The starting design is a 77-residue helical minibinder that lays its third helix across a PBP domain-containing protein from Cellvibrionales. Its nonpolar middle rests on target M80 and L88, while acidic and polar side chains reach target R87 and R91 at one end and R39 and K43 at the other. All structures and binding effects here are model predictions, not experimental findings.

Target: MRALPFLAWLAIVALSANASAEPILIHNPDLQGEDFSTRSLVKVYAMQKRVWSDGTAVRVFVMPDDSETHRQFVADYLRMQPYQLNRLWHRLVFSGTGTRPREVNSVKEMIEQVRNTPGAIGYIDSADAGAVDAAMKTGSDHE

Starting binder: DNSEEIEELIKKYKNIYKKAETLEELEEAYKNAKEKIKELKKEYGEDDDNLDYAFIMLTVAYYDYQEEIEEKEKKQQ

Backbone model:
Amino acid sequence: MRALPFLAWLAIVALSANASAEPILIHNPDLQGEDFSTRSLVKVYAMQKRVWSDGTAVRVFVMPDDSETHRQFVADYLRMQPYQLNRLWHRLVFSGTGTRPREVNSVKEMIEQVRNTPGAIGYIDSADAGAVDAAMKTGSDHE
Amino acid sequence: DNSEEIEELIKKYKNIYKKAETLEELEEAYKNAKEKIKELKKEYGEDDDNLDYAFIMLTVAYYDYQEEIEEKEKKQQ
């Protein structure tokens, strides 16, 4: 029964090779210095915060609900489940009391929309971080 | 359809948040709101759309009042 030890070893290696991606918040370069705390982001993604502190309209971009990056972003940054947020958006649209975020279907589209849309906020997988300008990322330490 | 009950729940807890004078009072109100929603999910189902809506809207309100109280405390120092 030597195959079982190999299969267990291979399963451990395979799980390690599938290390999960880490979501990174990205934003329009003009939003440097805005509040991106969890409480601010929850209001943003719930479509309840409609303007930034400088008066610029908030523009929210999301990936599809079933994308891994979306699931990780919503869990890590908002402390929610994707289905809860999707149900909120559906109710806002149906009742006419709000809108849903704009959906993008690629990392390239996310980056382009966030870079070129005033007030835009979105996210990417950390593996794609090299594709965005430093001004689009949070995480610069205050000095 | 529980939509009227849920809107009254949201109004109730927003009013409780408004009356909170300290972060501790606000935290207790938010904890109670979450517990009430959890209780109602046993009655209406874990996947009830109106209860998920209520959870998010009461969380947004909690953060709004949290920020307000923090700003008042900062200005009084």

Each binder mutant is built on, and compared with, the current lead, initially this design.

Would N50D, D52N, Y63L and E73I help or hurt? N50 hydrogen-bonds to target R91, D52 meets target Q84 and R87, Y63 lies against target R39 and V42, and E73 has no steady partner. They hurt badly in the prediction, leaving no reliable pose. Leucine may cover less surface than the ring, but any of these mutations could contribute.

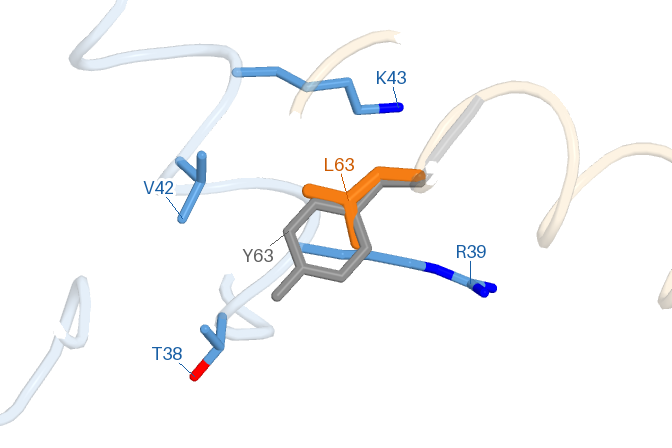
Y63L near target R39 and V42, overlaid on the earlier pose, with the old side chain gray, the new orange and target residues blue. Only one of the repeated predictions is pictured each time, with dashes for its possible hydrogen bonds; the text follows the consensus of the predictions, so the two can differ.

Weaker or stronger with N50D, F55Y, M57Y and D64R? Besides N50's bond, this involves F55 grazing target Q84, M57 touching target Q48 and L88, and D64's salt bridge to target K43. Much weaker, the model predicts, with no settled placement. Arginine facing a lysine is one plausible problem.

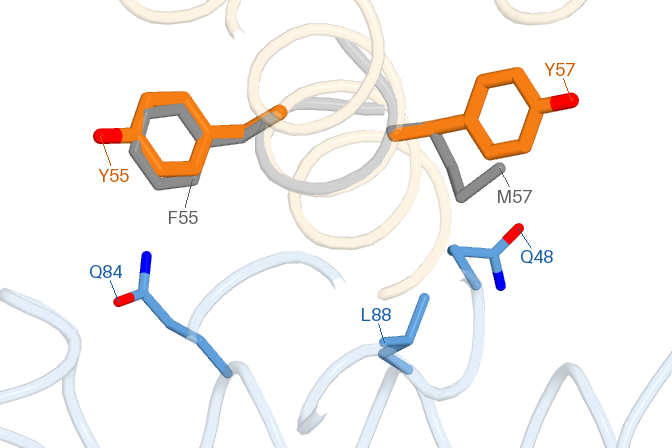
M57Y and F55Y near target Q48, Q84 and L88, overlaid on the earlier pose.

True or false: D64W with Q66D binds about as well as the current lead? D64 pairs with target K43, and Q66 hydrogen-bonds to target R39. False; predicted binding is far worse. W64 leans on target K43 and K49, and D66 bridges to R39, but binder M57 and V60 lose packing. The bulky tryptophan may disturb the helix's seating.

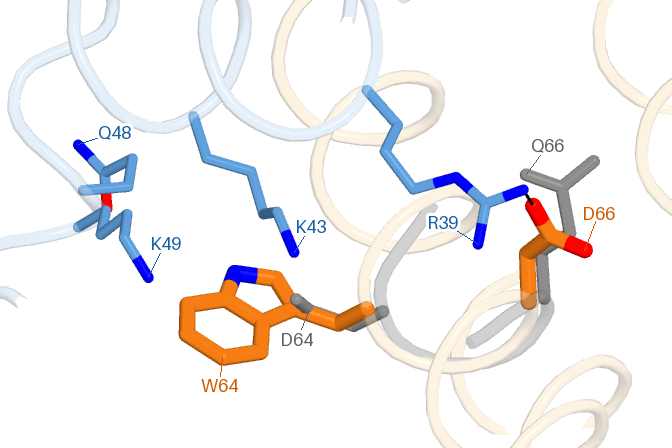
D64W and Q66D near target R39, K43 and K49.

Do E7D and Y53M help or hurt? E7 forms a salt bridge with target R91, and Y53 rests on target L88 and R91. Computed binding suffers greatly, and the pose becomes uncertain. Shorter reach and a missing ring could both loosen the hold on R91.

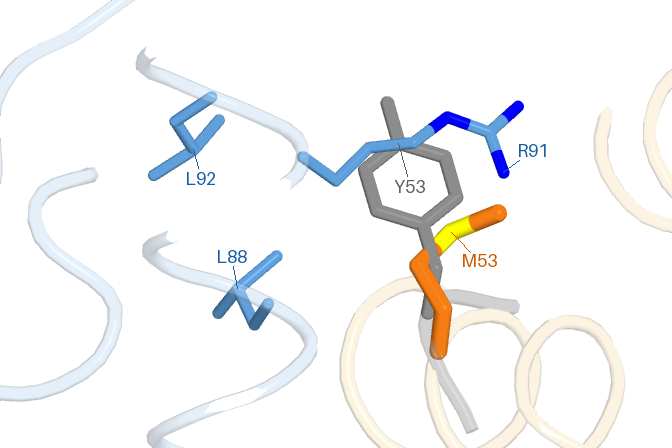
Y53M near target L88 and R91.

Is the binder weaker or stronger with E8K, N15D, D52N and D64N? E8 and N15 have no steady target contact, while D52 and D64 pair with target R87 and K43. Stronger, by prediction, and all four carry forward. N52 still touches target Q84 and now hydrogen-bonds to its backbone, and N64 hydrogen-bonds to K43, though binder D49 and M57 lose some packing. An amide can donate a hydrogen bond where a carboxylate cannot, which may help at 52. Still, D52N also appeared in the first mutant, and its own share is unknown.

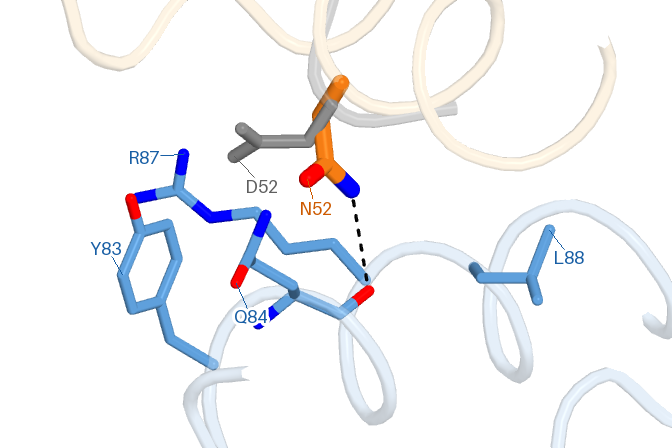
D52N near target Q84 and R87.

Do N50D and E67D leave binding about equal? N50 bonds to target R91, and E67 lies along target R39, bridging to it and K43 close to the like-charged target D35. No; modelled binding is far worse. D50 gains a salt bridge to R91 and D67 keeps its bridges, but packing is lost at 67 and between binder V60 and K43. Extra charge pairing apparently cannot guarantee a better fit.

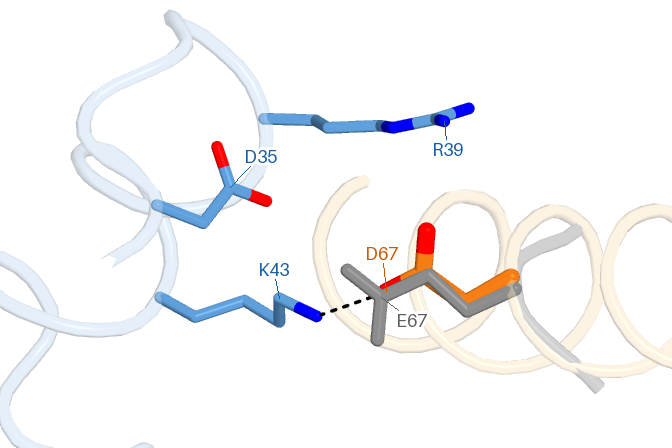
E67D near target D35, R39 and K43.

Would D49Q, Y53R and M57G help or hurt? D49 pairs with target R87, Y53 covers target L88 and R91, and M57 touches target Q48. The predicted harm is large. Q49 only brushes the arginines, R53 puts positive charge beside R91, and G57 loses contact. Binder F55 gains packing, but N50 loses its bond. Repulsion and a helix-destabilizing glycine are likely costs.

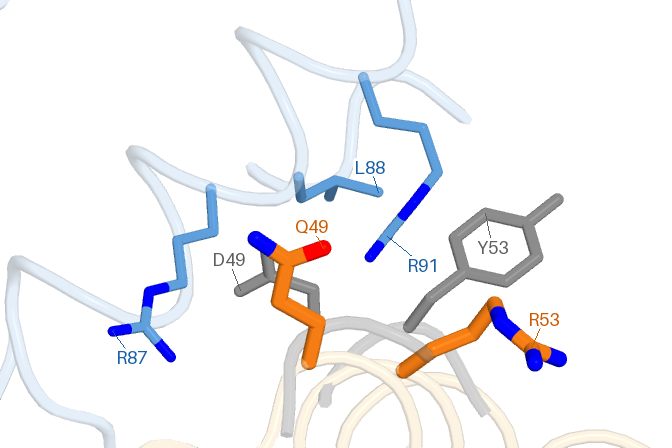
Y53R and D49Q near target R87, L88 and R91.

Weaker or stronger with N50E, N52T and I56L? The two asparagines bond to target R91 and the Q84 backbone, and I56 nestles among target M80, Q84 and L88. Far weaker in the model, which cannot place the binder confidently. Losing both amides while reshaping the central packing may be too much.

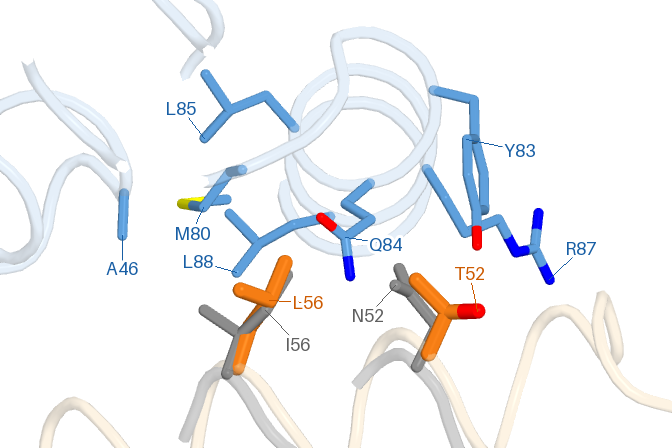
I56L and N52T near target M80, Q84 and L88.

True or false: E7I, N50E and Y53S make little difference? All three original residues contact target R91, and Y53 also covers target L88. False; expected binding drops sharply. I7 has no steady contact, and E50 and S53 only skim R91. Binder D47's new packing against target R87 seems poor compensation for uncovering this patch.

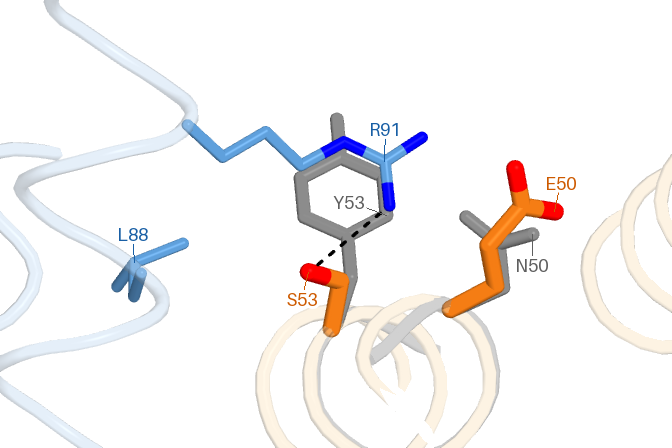
Y53S and N50E near target L88 and R91.

Would Y63F and E70Q help or hurt? Y63 sits against target R39 and V42, and E70 forms a salt bridge with R39. They hurt the prediction greatly, and no dependable pose emerges. The mutations look mild, but the hydroxyl, the charge or both may matter beside this arginine.

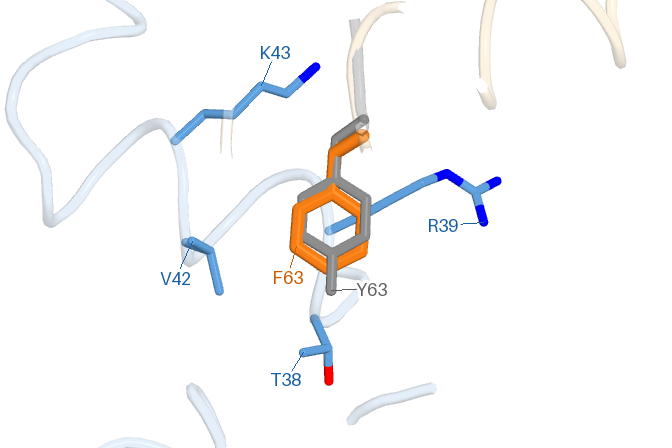
Y63F near target R39 and V42.

Weaker or stronger with E46D, Y53F, Q66Y and E67D? E46 has no steady partner, Y53 covers target L88 and R91, Q66 bonds to target R39, and E67 bridges target R39 and K43. Predicted binding is weaker. F53 preserves the packing and D67 the bridges, while Y66 trades a hydrogen bond for packing. That trade, or the shorter acid's lost packing on R39, may be responsible.

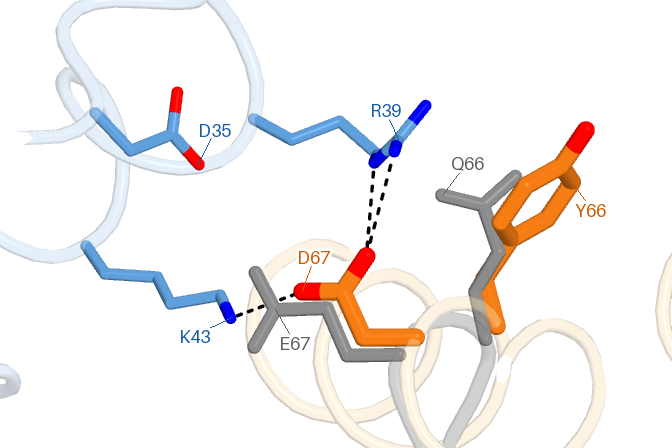
E67D and Q66Y near target D35, R39 and K43.

Does a mutant with E68K and K75A bind about as well as the current lead? Neither original residue steadily touches the target. No; it is predicted to bind better, and both mutations stay. The new residues make no steady contact either, so the interface offers no explanation. An effect on the binder's own helix is possible.

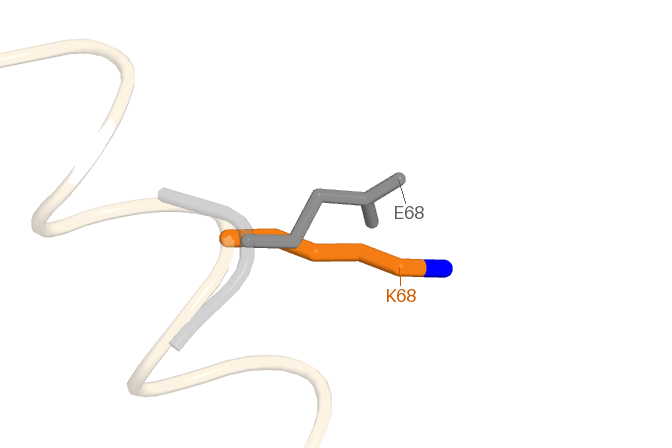
E68K, with no target residue close enough to draw.

Would E7Y, Y17F and K36E help or hurt? E7 pairs with target R91, while Y17 and K36 have no steady partners. They help, the model says, and this becomes the current lead. Y7 hydrogen-bonds to R91, binder D49 switches its salt bridge from target R87 to R91, and F17 and E36 stay out of contact. The rearrangement may suit R91, though the distant mutations could contribute.

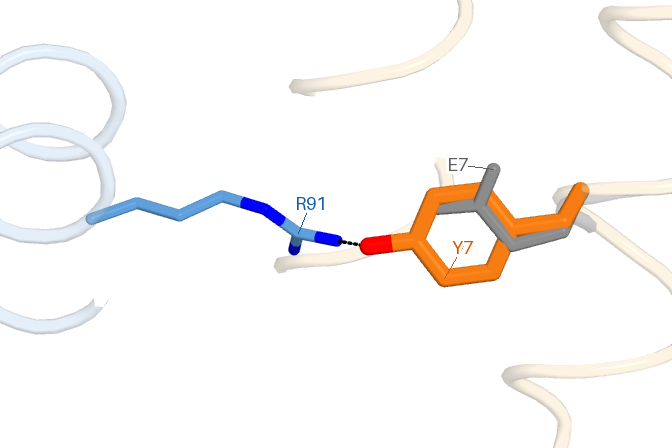
E7Y near target R91.

Weaker or stronger with Y7Q, D49Y, N52S and I56L? Y7 and D49 hold target R91, N52 bonds to the target's Q84 backbone, and I56 packs among target M80, Q84 and L88. Much weaker, as computed. Y49 makes extensive contact with target R87, H90 and R91, and L56 adds target L85. But Q7 hardly reaches R91, the salt bridge is gone, and S52 shifts to R87. Those specific polar interactions may outweigh added surface.

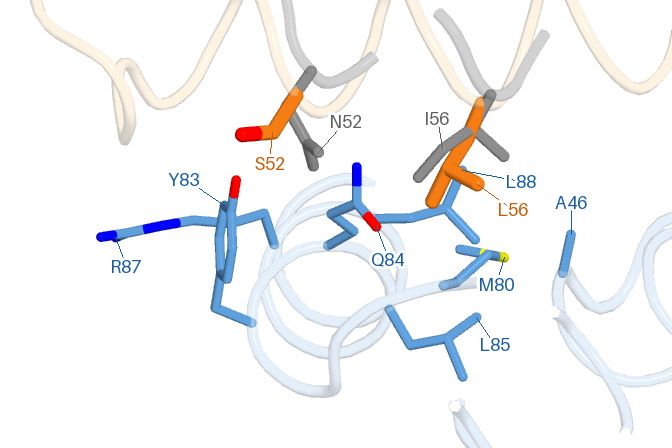
I56L and N52S near target M80, Q84, L85, R87 and L88.

True or false: T22D, N52D and E70K leave binding about equal? T22 has no steady partner, N52 bonds to the target's Q84 backbone, and E70 pairs with target R39. False; the prediction is far worse, without a trustworthy pose. Restoring aspartate removes a hydrogen-bond donor, and K70 would probably repel R39.

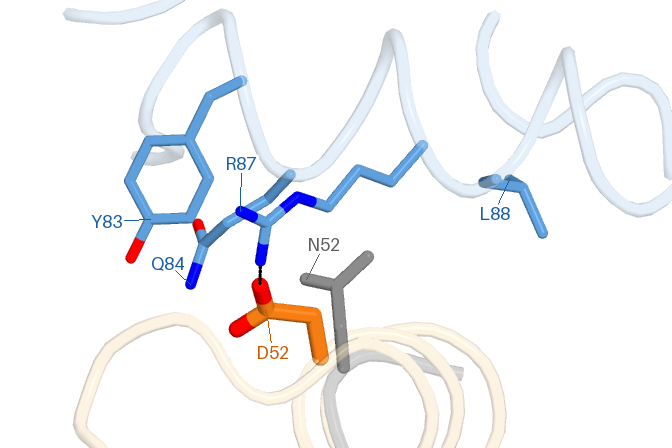
N52D near target Q84 and R87.

Would E46T and E67R help or hurt? E46 grazes target Y83, and E67 bridges target R39 and K43 beside target D35. They hurt predicted binding greatly. T46 still grazes Y83. R67 pairs with D35 but gives up the earlier bridges and sits near the like-charged R39, while binder D49 loses its bridge to target R91. The basic neighbors seem to matter more than D35.

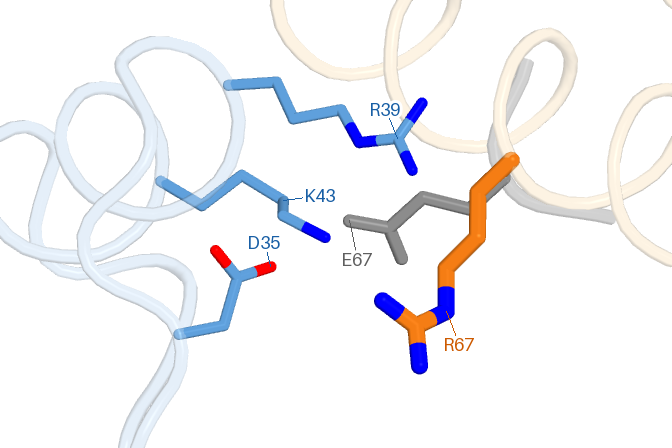
E67R near target D35, R39 and K43.

The best design overall carries E7Y, E8K, N15D, Y17F, K36E, D52N, D64N, E68K and K75A. It is predicted to bind far better than the start, with a confidently modelled interface.

Final binder: DNSEEIYKLIKKYKDIFKKAETLEELEEAYKNAKEEIKELKKEYGEDDDNLNYAFIMLTVAYYNYQEKIEEKEKAQQ

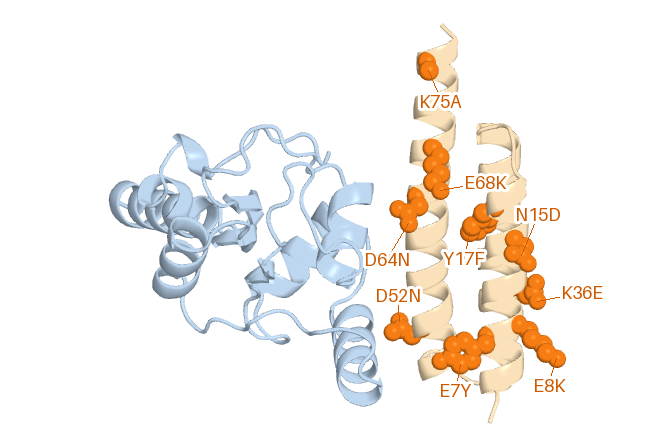
The final complex, with the target pale blue, the binder pale orange and side chains that differ from the start as orange spheres.

The predictions favor a nonpolar center with polar and acidic ends, though mutations came in groups and individual roles remain inferred. In the center, binder Y53 supplies a ring over target L88 and R91, I56 fits among target M80, Q84 and L88, and M57 and V60 meet target Q48. At one end, binder Y7, D49 and N50 surround target R91, D47 meets target R87, and N52 offers an amide to the target's Q84 backbone. At the other, binder Y63, Q66 and the long acids E67 and E70 gather around target R39, with N64 and E67 holding target K43.

The computed results argue against positive charges facing these basic patches, bulk at binder position 64, loss of the ring at 53 and a shorter acid at 67. Acid is not welcome everywhere, either: every mutant with one at 50 fared much worse in the model than the lead with asparagine.